# Shaping a nanobody against cold shock protein CspA

Target, CspA from Rhodobacterales: MPSGTVKWFNTTKGYGFIEPDEGGKDVFVHISQVERSGLTGLSDNMKVGYELTEGRDGRQMAGDIRPL

Starting nanobody: QVQLQESGGGLVQPGGSLRLSCAASGRTDDVLSIGWFRQAPGKGREFVASIYVEADVTDYTDSVKGRFTISRDNAKNTMYLQMNNLKPEDTATYYCARQDEEDYDPDDESSYHWGQGTQVTVSS

Folding the sequences together gives this model.
């Protein structure tokens, strides 16, 4: 299961990035996916599990986000 | 209003290279991402590459990883796509695209500002 650390999340702008535990490029996360996961936002340095999902434009982003 | 103008397309042999440019005008703040999409005849527009501006994080569709490199020159307000080792399946009209932070909606494709497109043809 993918997991990582929230690098930053800007609640005003409504997006942020997760640094994957396995390395590689940071993963985009949008507030819409955070809210669909039952959360109101993410905190910097928070540990999370997530799944890679695809937006309508075909780009990958984090979804199904779970605090760890 | 944002205006985007692509250039650098052309006809090239398989294995060849091209560098696309996208010059932008208009406001330059509060941009979520800039990138490239492409559309082959009879097909939908597909994602190629993007830069998330705030984090400077690049993303690529799998079929171009290792061959294409997206970059930008903020002083010229210009984005580039370096395309190496081109293949016939890369033949398409390439569009530069911009998403603003305030307009972004992952469920709505209308959040993009689009250029006019530049043709890339890879043929022997």
């Amino acid at each position: 299961m993918p997991s990582g650390t929230v690098k930053w999340f800007n609640t005003t702008k409504g997006y942020g990035f997760i640094e994957p535990d396995e390395g590689g490029k940071d993963v985009f996360v949008h507030i819409s996916q955070v809210e669909r996961s039952g959360l109101t936002g993410l905190s910097d340095n928070m540990k999370v599990g997530y799944e890679l999902t695809e937006g309508r434009d075909g780009r990958q982003m984090a979804g199904d986000i779970r605090p760890l | 209003q944002v205006q985007l103008q692509e250039s650098g397309g052309g006809l090239v042999q398989p294995g060849g290279s091209l560098r696309l440019s996208c010059a932008a005008s208009g406001r330059t703040d509060d941009v979520l991402s800039i990138g490239w999409f492409r559309q082959a005849p009879g097909k939908g527009r597909e994602f190629v590459a993007s830069i998330y501006v705030e984090a400077d994080v690049t993303d690529y569709t799998d079929s171009v990883k290792g061959r294409f490199t997206i970059s930008r020159d903020n002083a010229k307000n210009t984005m580039y796509l370096q395309m190496n080792n081109l293949k016939p399946e890369d033949t398409a009209t390439y569009y530069c695209a911009r998403q603003d932070e305030e307009d972004y909606d992952p469920d709505d494709e209308s959040s993009y500002h689009w250029g006019q497109g530049t043709q890339v043809t890879v043929s022997s």

The site on the target is an aromatic patch of Trp8, Tyr15, Phe17, Phe28 and His30, bordered by charged residues including Lys13, Arg36, Asp57 and Arg59. Numbering runs sequentially along each chain, without an antibody scheme. All structures and outcomes are computed rather than measured, and real binding may differ. Each variant is compared with the baseline, the best design so far.

## CDR2 and the surroundings of target Arg59

What happens when the binder changes Tyr52 to Phe and Val57 to Ile?

Result: The pair is predicted to diminish binding. Phe52 lacks the hydroxyl but still rests against target Phe17, Phe28 and Arg59, while Ile57 keeps target Phe17 and reaches Asp26. These contacts do not explain the decline.

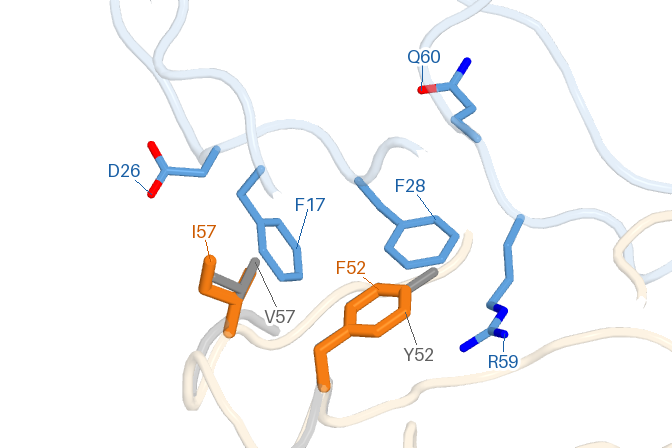
Tyr52 to Phe and Val57 to Ile, with old side chains gray, new ones orange, and target Phe17, Asp26, Phe28 and Arg59 blue. Throughout, dashed lines are the polar contacts of just the one model drawn; the text follows the consensus of the predictions, so the two can differ.

How about Asp30 to Gly in CDR1 with Gln99 to Val in CDR3?

Result: This variant is predicted to boost binding, and both mutations enter the baseline. Binder position 30 has no lasting target contact either way, and Val99 only grazes target Arg59, to which glutamine hydrogen-bonds. Elsewhere, binder Phe47 leaves that arginine, while Tyr52 and Tyr104 gain hydrogen bonds to target Arg59 and Asp57, respectively, which may outweigh the losses.

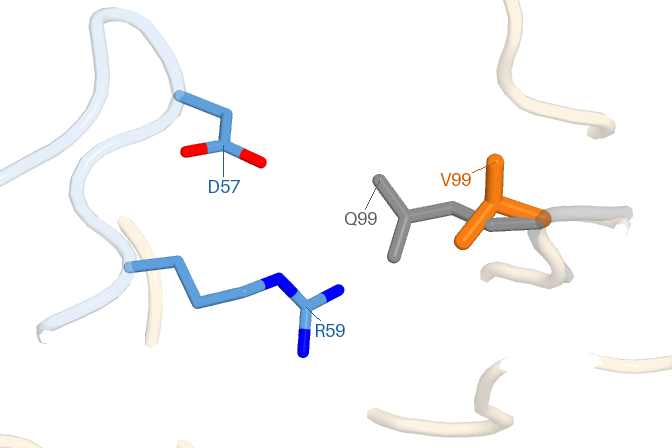
Gln99 to Val beside target Asp57 and Arg59.

What follows from Ala55 to Lys, Thr58 to Ala and Tyr112 to Met?

Result: They are predicted to diminish binding sharply, leaving no reliable placement on the target. The hydroxyls of binder Thr58, near target Lys25, and Tyr112, near target Asp57 and Arg59, disappear, probably costing hydrogen bonds. Lys55 also puts a charge where alanine touches target Phe17.

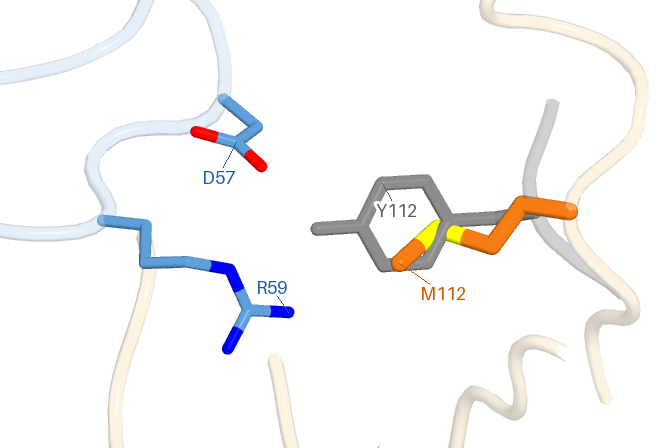
Tyr112 to Met, overlaid on the baseline pose near target Asp57 and Arg59.

What do Tyr52 to Asp and Asp59 to Asn do in CDR2?

Result: Predicted binding falls steeply, and the complex becomes uncertain. Binder Asp59 only brushes target Gln60 in the baseline, whereas Tyr52 covers target Phe17, Phe28 and Arg59. Burying a carboxylate against those rings is plausibly costly, though neither mutation is tested alone.

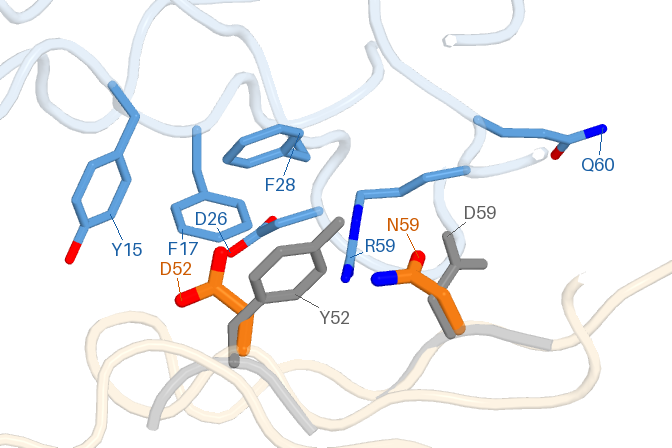
Tyr52 to Asp and Asp59 to Asn, overlaid on the baseline pose by target Phe17, Phe28, Arg59 and Gln60.

## The flanks of the aromatic patch

How does the binder fare with Ser33 to Gly and Glu101 to Asp?

Result: The mutations are predicted to diminish binding greatly. In CDR1, Gly33 loses serine's hydrogen bond to target Arg59. In CDR3, Asp101 keeps the salt bridge to target Lys13 but no longer hydrogen-bonds to target Tyr15, perhaps because it is shorter.

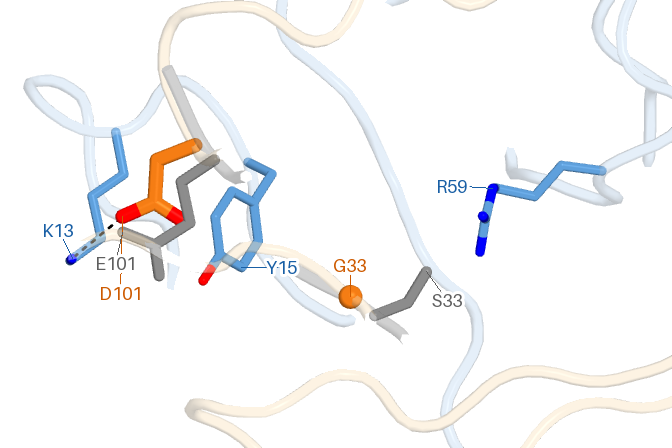
Glu101 to Asp and Ser33 to Gly with target Lys13, Tyr15 and Arg59.

And with Asp59 to Tyr and Pro106 to Ala?

Result: Binding is expected to drop markedly, and no dependable pose emerges. Binder Pro106 lies against target His30 and Met61, its backbone hydrogen-bonded to that of target Arg56. Alanine may loosen this part of CDR3, and the bulky Tyr59 may fit poorly.

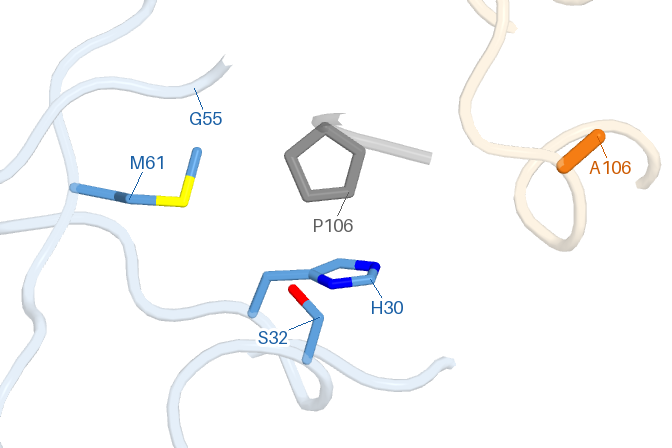
Pro106 to Ala, overlaid on the baseline pose near target His30, Ser32 and Met61.

## The aromatic face and the loops around it

What comes of Tyr52 to Ile, Ala55 to Glu and Val57 to Asn?

Result: Together they are predicted to boost binding, and all three join the baseline. Ile52 preserves the packing against target Phe17, Phe28 and Arg59. Glu55 adds a salt bridge to target Lys7 and a hydrogen bond to Trp8, despite lying near the target's like-charged Asp26. Asn57 hydrogen-bonds to target Arg59 and the Asp26 backbone. This CDR2 network seems to outweigh the bonds to target Arg59 lost from binder positions 33, 52 and 112.

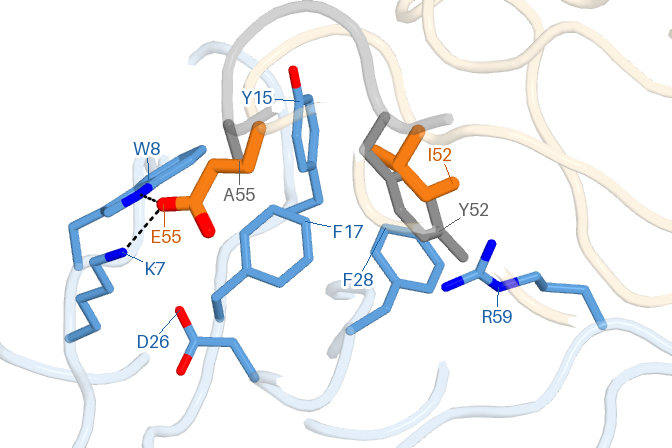
Tyr52 to Ile and Ala55 to Glu among target Lys7, Trp8, Phe17, Phe28 and Arg59.

What is the effect of Asn57 to Asp with Tyr112 to Asp?

Result: The variant is predicted to diminish binding severely and cannot be placed with confidence. Both new acids probably meet repulsion, since binder position 57 adjoins target Asp26 and binder position 112 adjoins target Asp57.

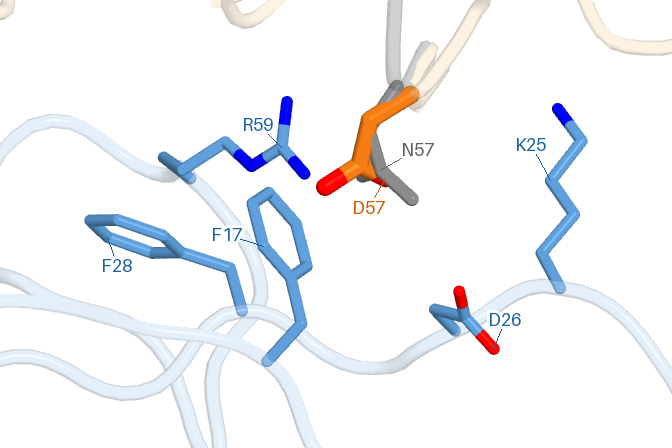
Asn57 to Asp, overlaid on the baseline pose beside target Phe17, Asp26 and Arg59.

What about Asp29 to Glu in CDR1?

Result: Predicted binding is essentially unchanged, so the baseline keeps Asp29. Neither side chain steadily touches the target, and a backbone hydrogen bond gained between binder Asp107 and target Arg56 brings no evident benefit.

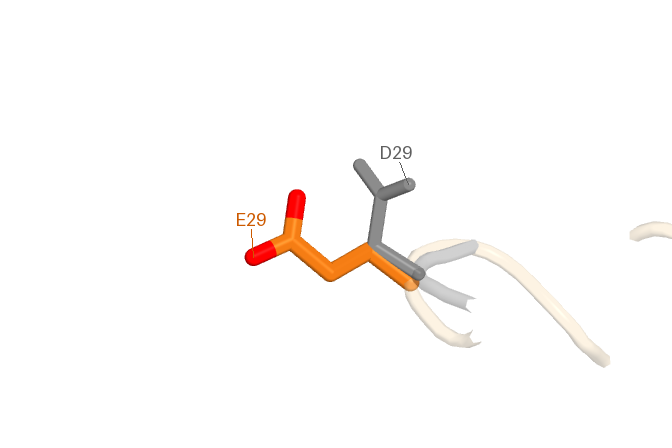
Asp29 to Glu, with no target residue close enough to draw.

How do Ile52 to Leu, Asp59 to His and Tyr104 to Asp play out?

Result: Modelled binding diminishes greatly, with no trustworthy arrangement of the partners. In this baseline, binder Asp59 forms a salt bridge with target Arg59, which histidine cannot reproduce. Tyr104 rests on target Phe28 and His30 and hydrogen-bonds to target Asp57, so an acid there probably trades packing for repulsion. The part played by Leu52 is unclear.

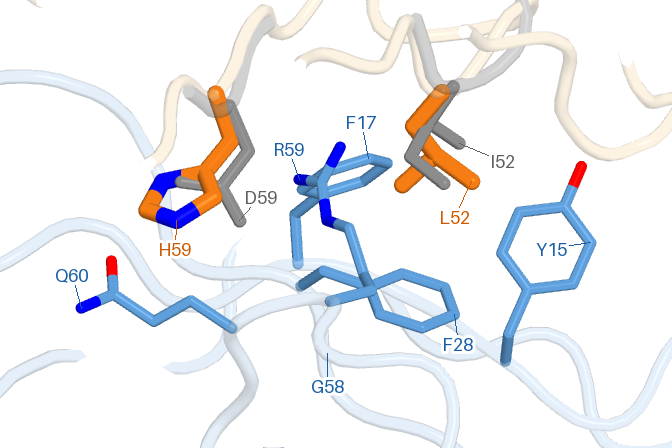
Ile52 to Leu and Asp59 to His, overlaid on the baseline pose near target Phe17, Phe28, Arg59 and Gln60.

Where do Leu32 to Pro and Glu55 to Asp lead?

Result: They are predicted to diminish binding heavily, and the binder's position becomes doubtful. Proline may distort CDR1 where leucine meets target Tyr15 and Phe28, while the shorter Asp55 may struggle to reach target Lys7 and Trp8.

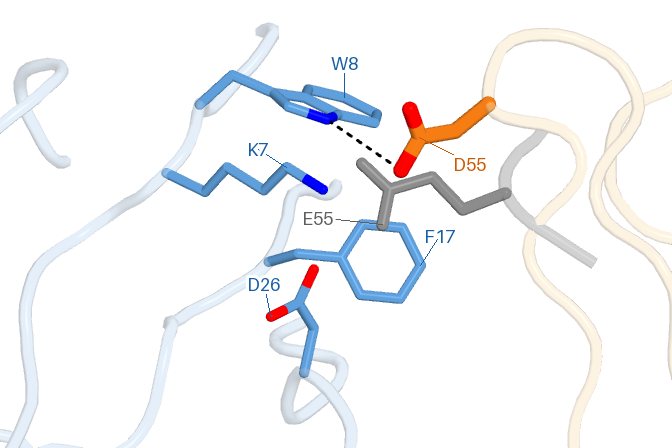
Glu55 to Asp with target Lys7, Trp8, Phe17 and Asp26.

## CDR3 and CDR2 across the site

What happens with Ile52 to Met, Glu55 to Ala and Pro106 to Tyr?

Result: A large loss of binding is predicted. Met52 keeps the same packing partners, but Ala55 gives up target Lys7 and Trp8. Tyr106 touches target Gly55 and Met61, losing proline's contacts with target His30 and Ser32 and its backbone hydrogen bonds. Binder Asn57 also stops bonding to target Arg59.

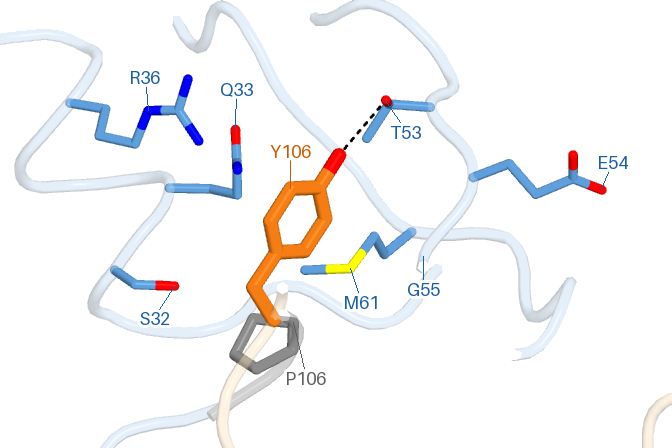
Pro106 to Tyr near target Ser32, Gly55 and Met61.

How does Asp107 to Gln in CDR3 turn out?

Result: The mutation is predicted to boost binding and is carried into the baseline. Aspartate forms a salt bridge with target Arg36 and contacts target Arg56, whereas glutamine lies against Arg36 and hydrogen-bonds to it. A longer, neutral side chain apparently suits this helical edge better, even without charge pairing.

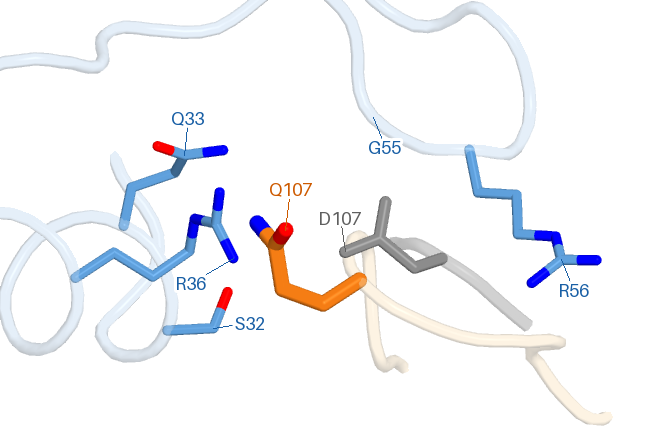
Asp107 to Gln beside target Gln33, Arg36 and Arg56.

What do Ile52 to Tyr and Glu55 to Gly bring?

Result: This pair is predicted to diminish binding strongly. Tyr52 and several other binder residues gain hydrogen bonds to target Arg59, but Gly55 loses target Lys7, Trp8 and Phe17, and binder Asn57 releases the target's Asp26 backbone. Extra bonds to the arginine seem unable to compensate.

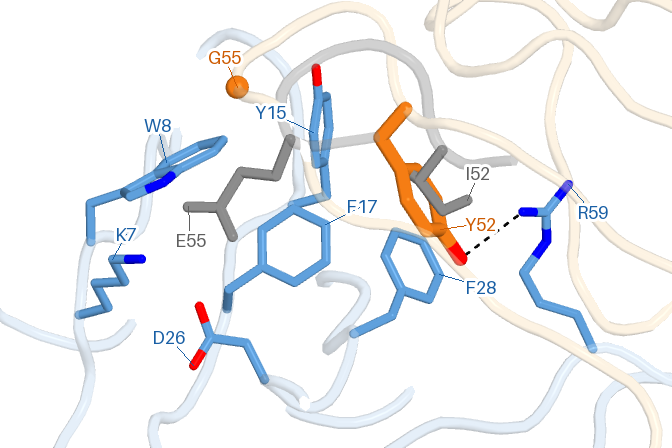
Ile52 to Tyr and Glu55 to Gly with target Lys7, Trp8, Phe17, Asp26 and Arg59.

What of Ser50 to Asp, Ile52 to Thr and Tyr104 to Arg?

Result: Expected binding drops far below the baseline, with no convincing pose. The mutations replace a hydroxyl bonded to target Arg59, reduce the nonpolar cover of target Phe17 and Phe28, and remove a ring lying against target His30 and Met61. Any of these could contribute.

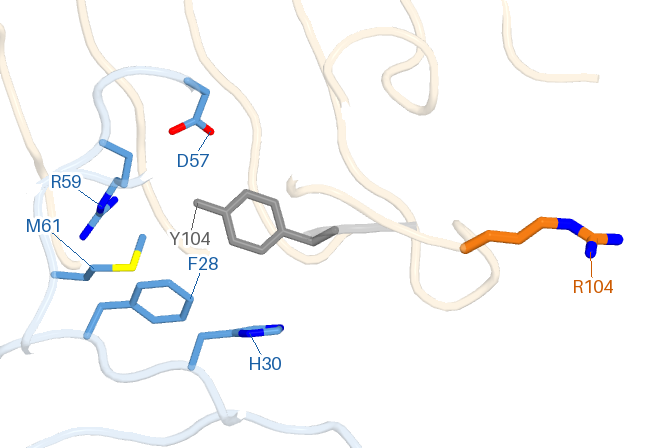
Tyr104 to Arg, overlaid on the baseline pose by target Phe28, His30, Asp57 and Arg59.

How does the interface respond to Glu101 to Arg?

Result: The charge reversal is predicted to diminish binding sharply. Arg101 still touches target Lys13, but the salt bridge and the contacts with target Tyr15 vanish, and binder Leu32 leaves target Phe28. Although binder Glu55 now pairs with that lysine, position 101 appears to need an acid.

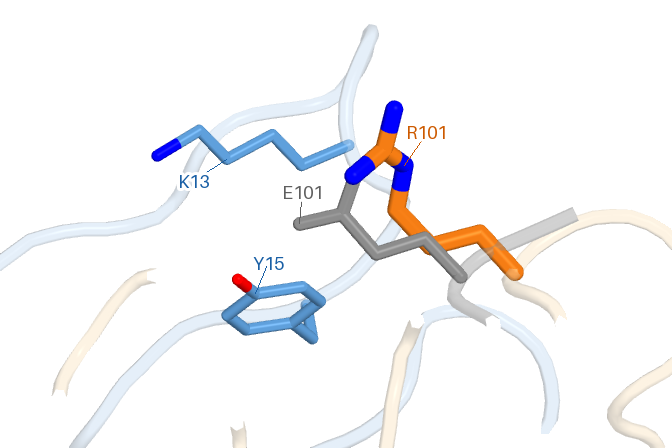
Glu101 to Arg next to target Lys13 and Tyr15.

## The whole interface

The best design carries Asp30 to Gly, Tyr52 to Ile, Ala55 to Glu, Val57 to Asn, Gln99 to Val and Asp107 to Gln. It is predicted to bind far better than the starting nanobody, with a confidently modelled interface.

Final sequence: QVQLQESGGGLVQPGGSLRLSCAASGRTDGVLSIGWFRQAPGKGREFVASIIVEEDNTDYTDSVKGRFTISRDNAKNTMYLQMNNLKPEDTATYYCARVDEEDYDPQDESSYHWGQGTQVTVSS

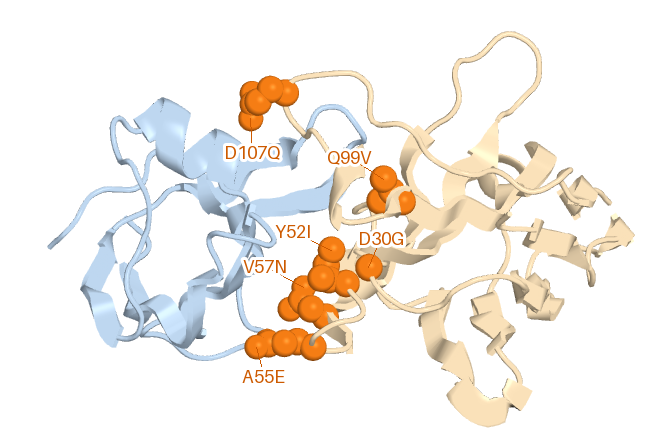
The final complex, with the target pale blue, the binder pale orange and side chains that differ from the start as orange spheres.

The predictions favor nonpolar cover for the target's aromatic patch, supplied by binder Leu32, Ile52, Tyr104 and Pro106. Around it they favor long acids, with binder Glu55 facing target Lys7, and binder Glu54 and Glu101 facing target Lys13. Binder Ser50, Asn57 and Asp59 give target Arg59 polar partners, Tyr104 and Tyr112 hydrogen-bond to target Asp57, and neutral Gln107 meets target Arg36.

They disfavor acids at binder positions 52, 57, 104 and 112, shortening Glu55 or Glu101, a positive charge at 101, and replacing Pro106. Only the preferences for glutamine over aspartate at 107 and glutamate over arginine at 101 rest on single mutations; the others are inferred from combined changes.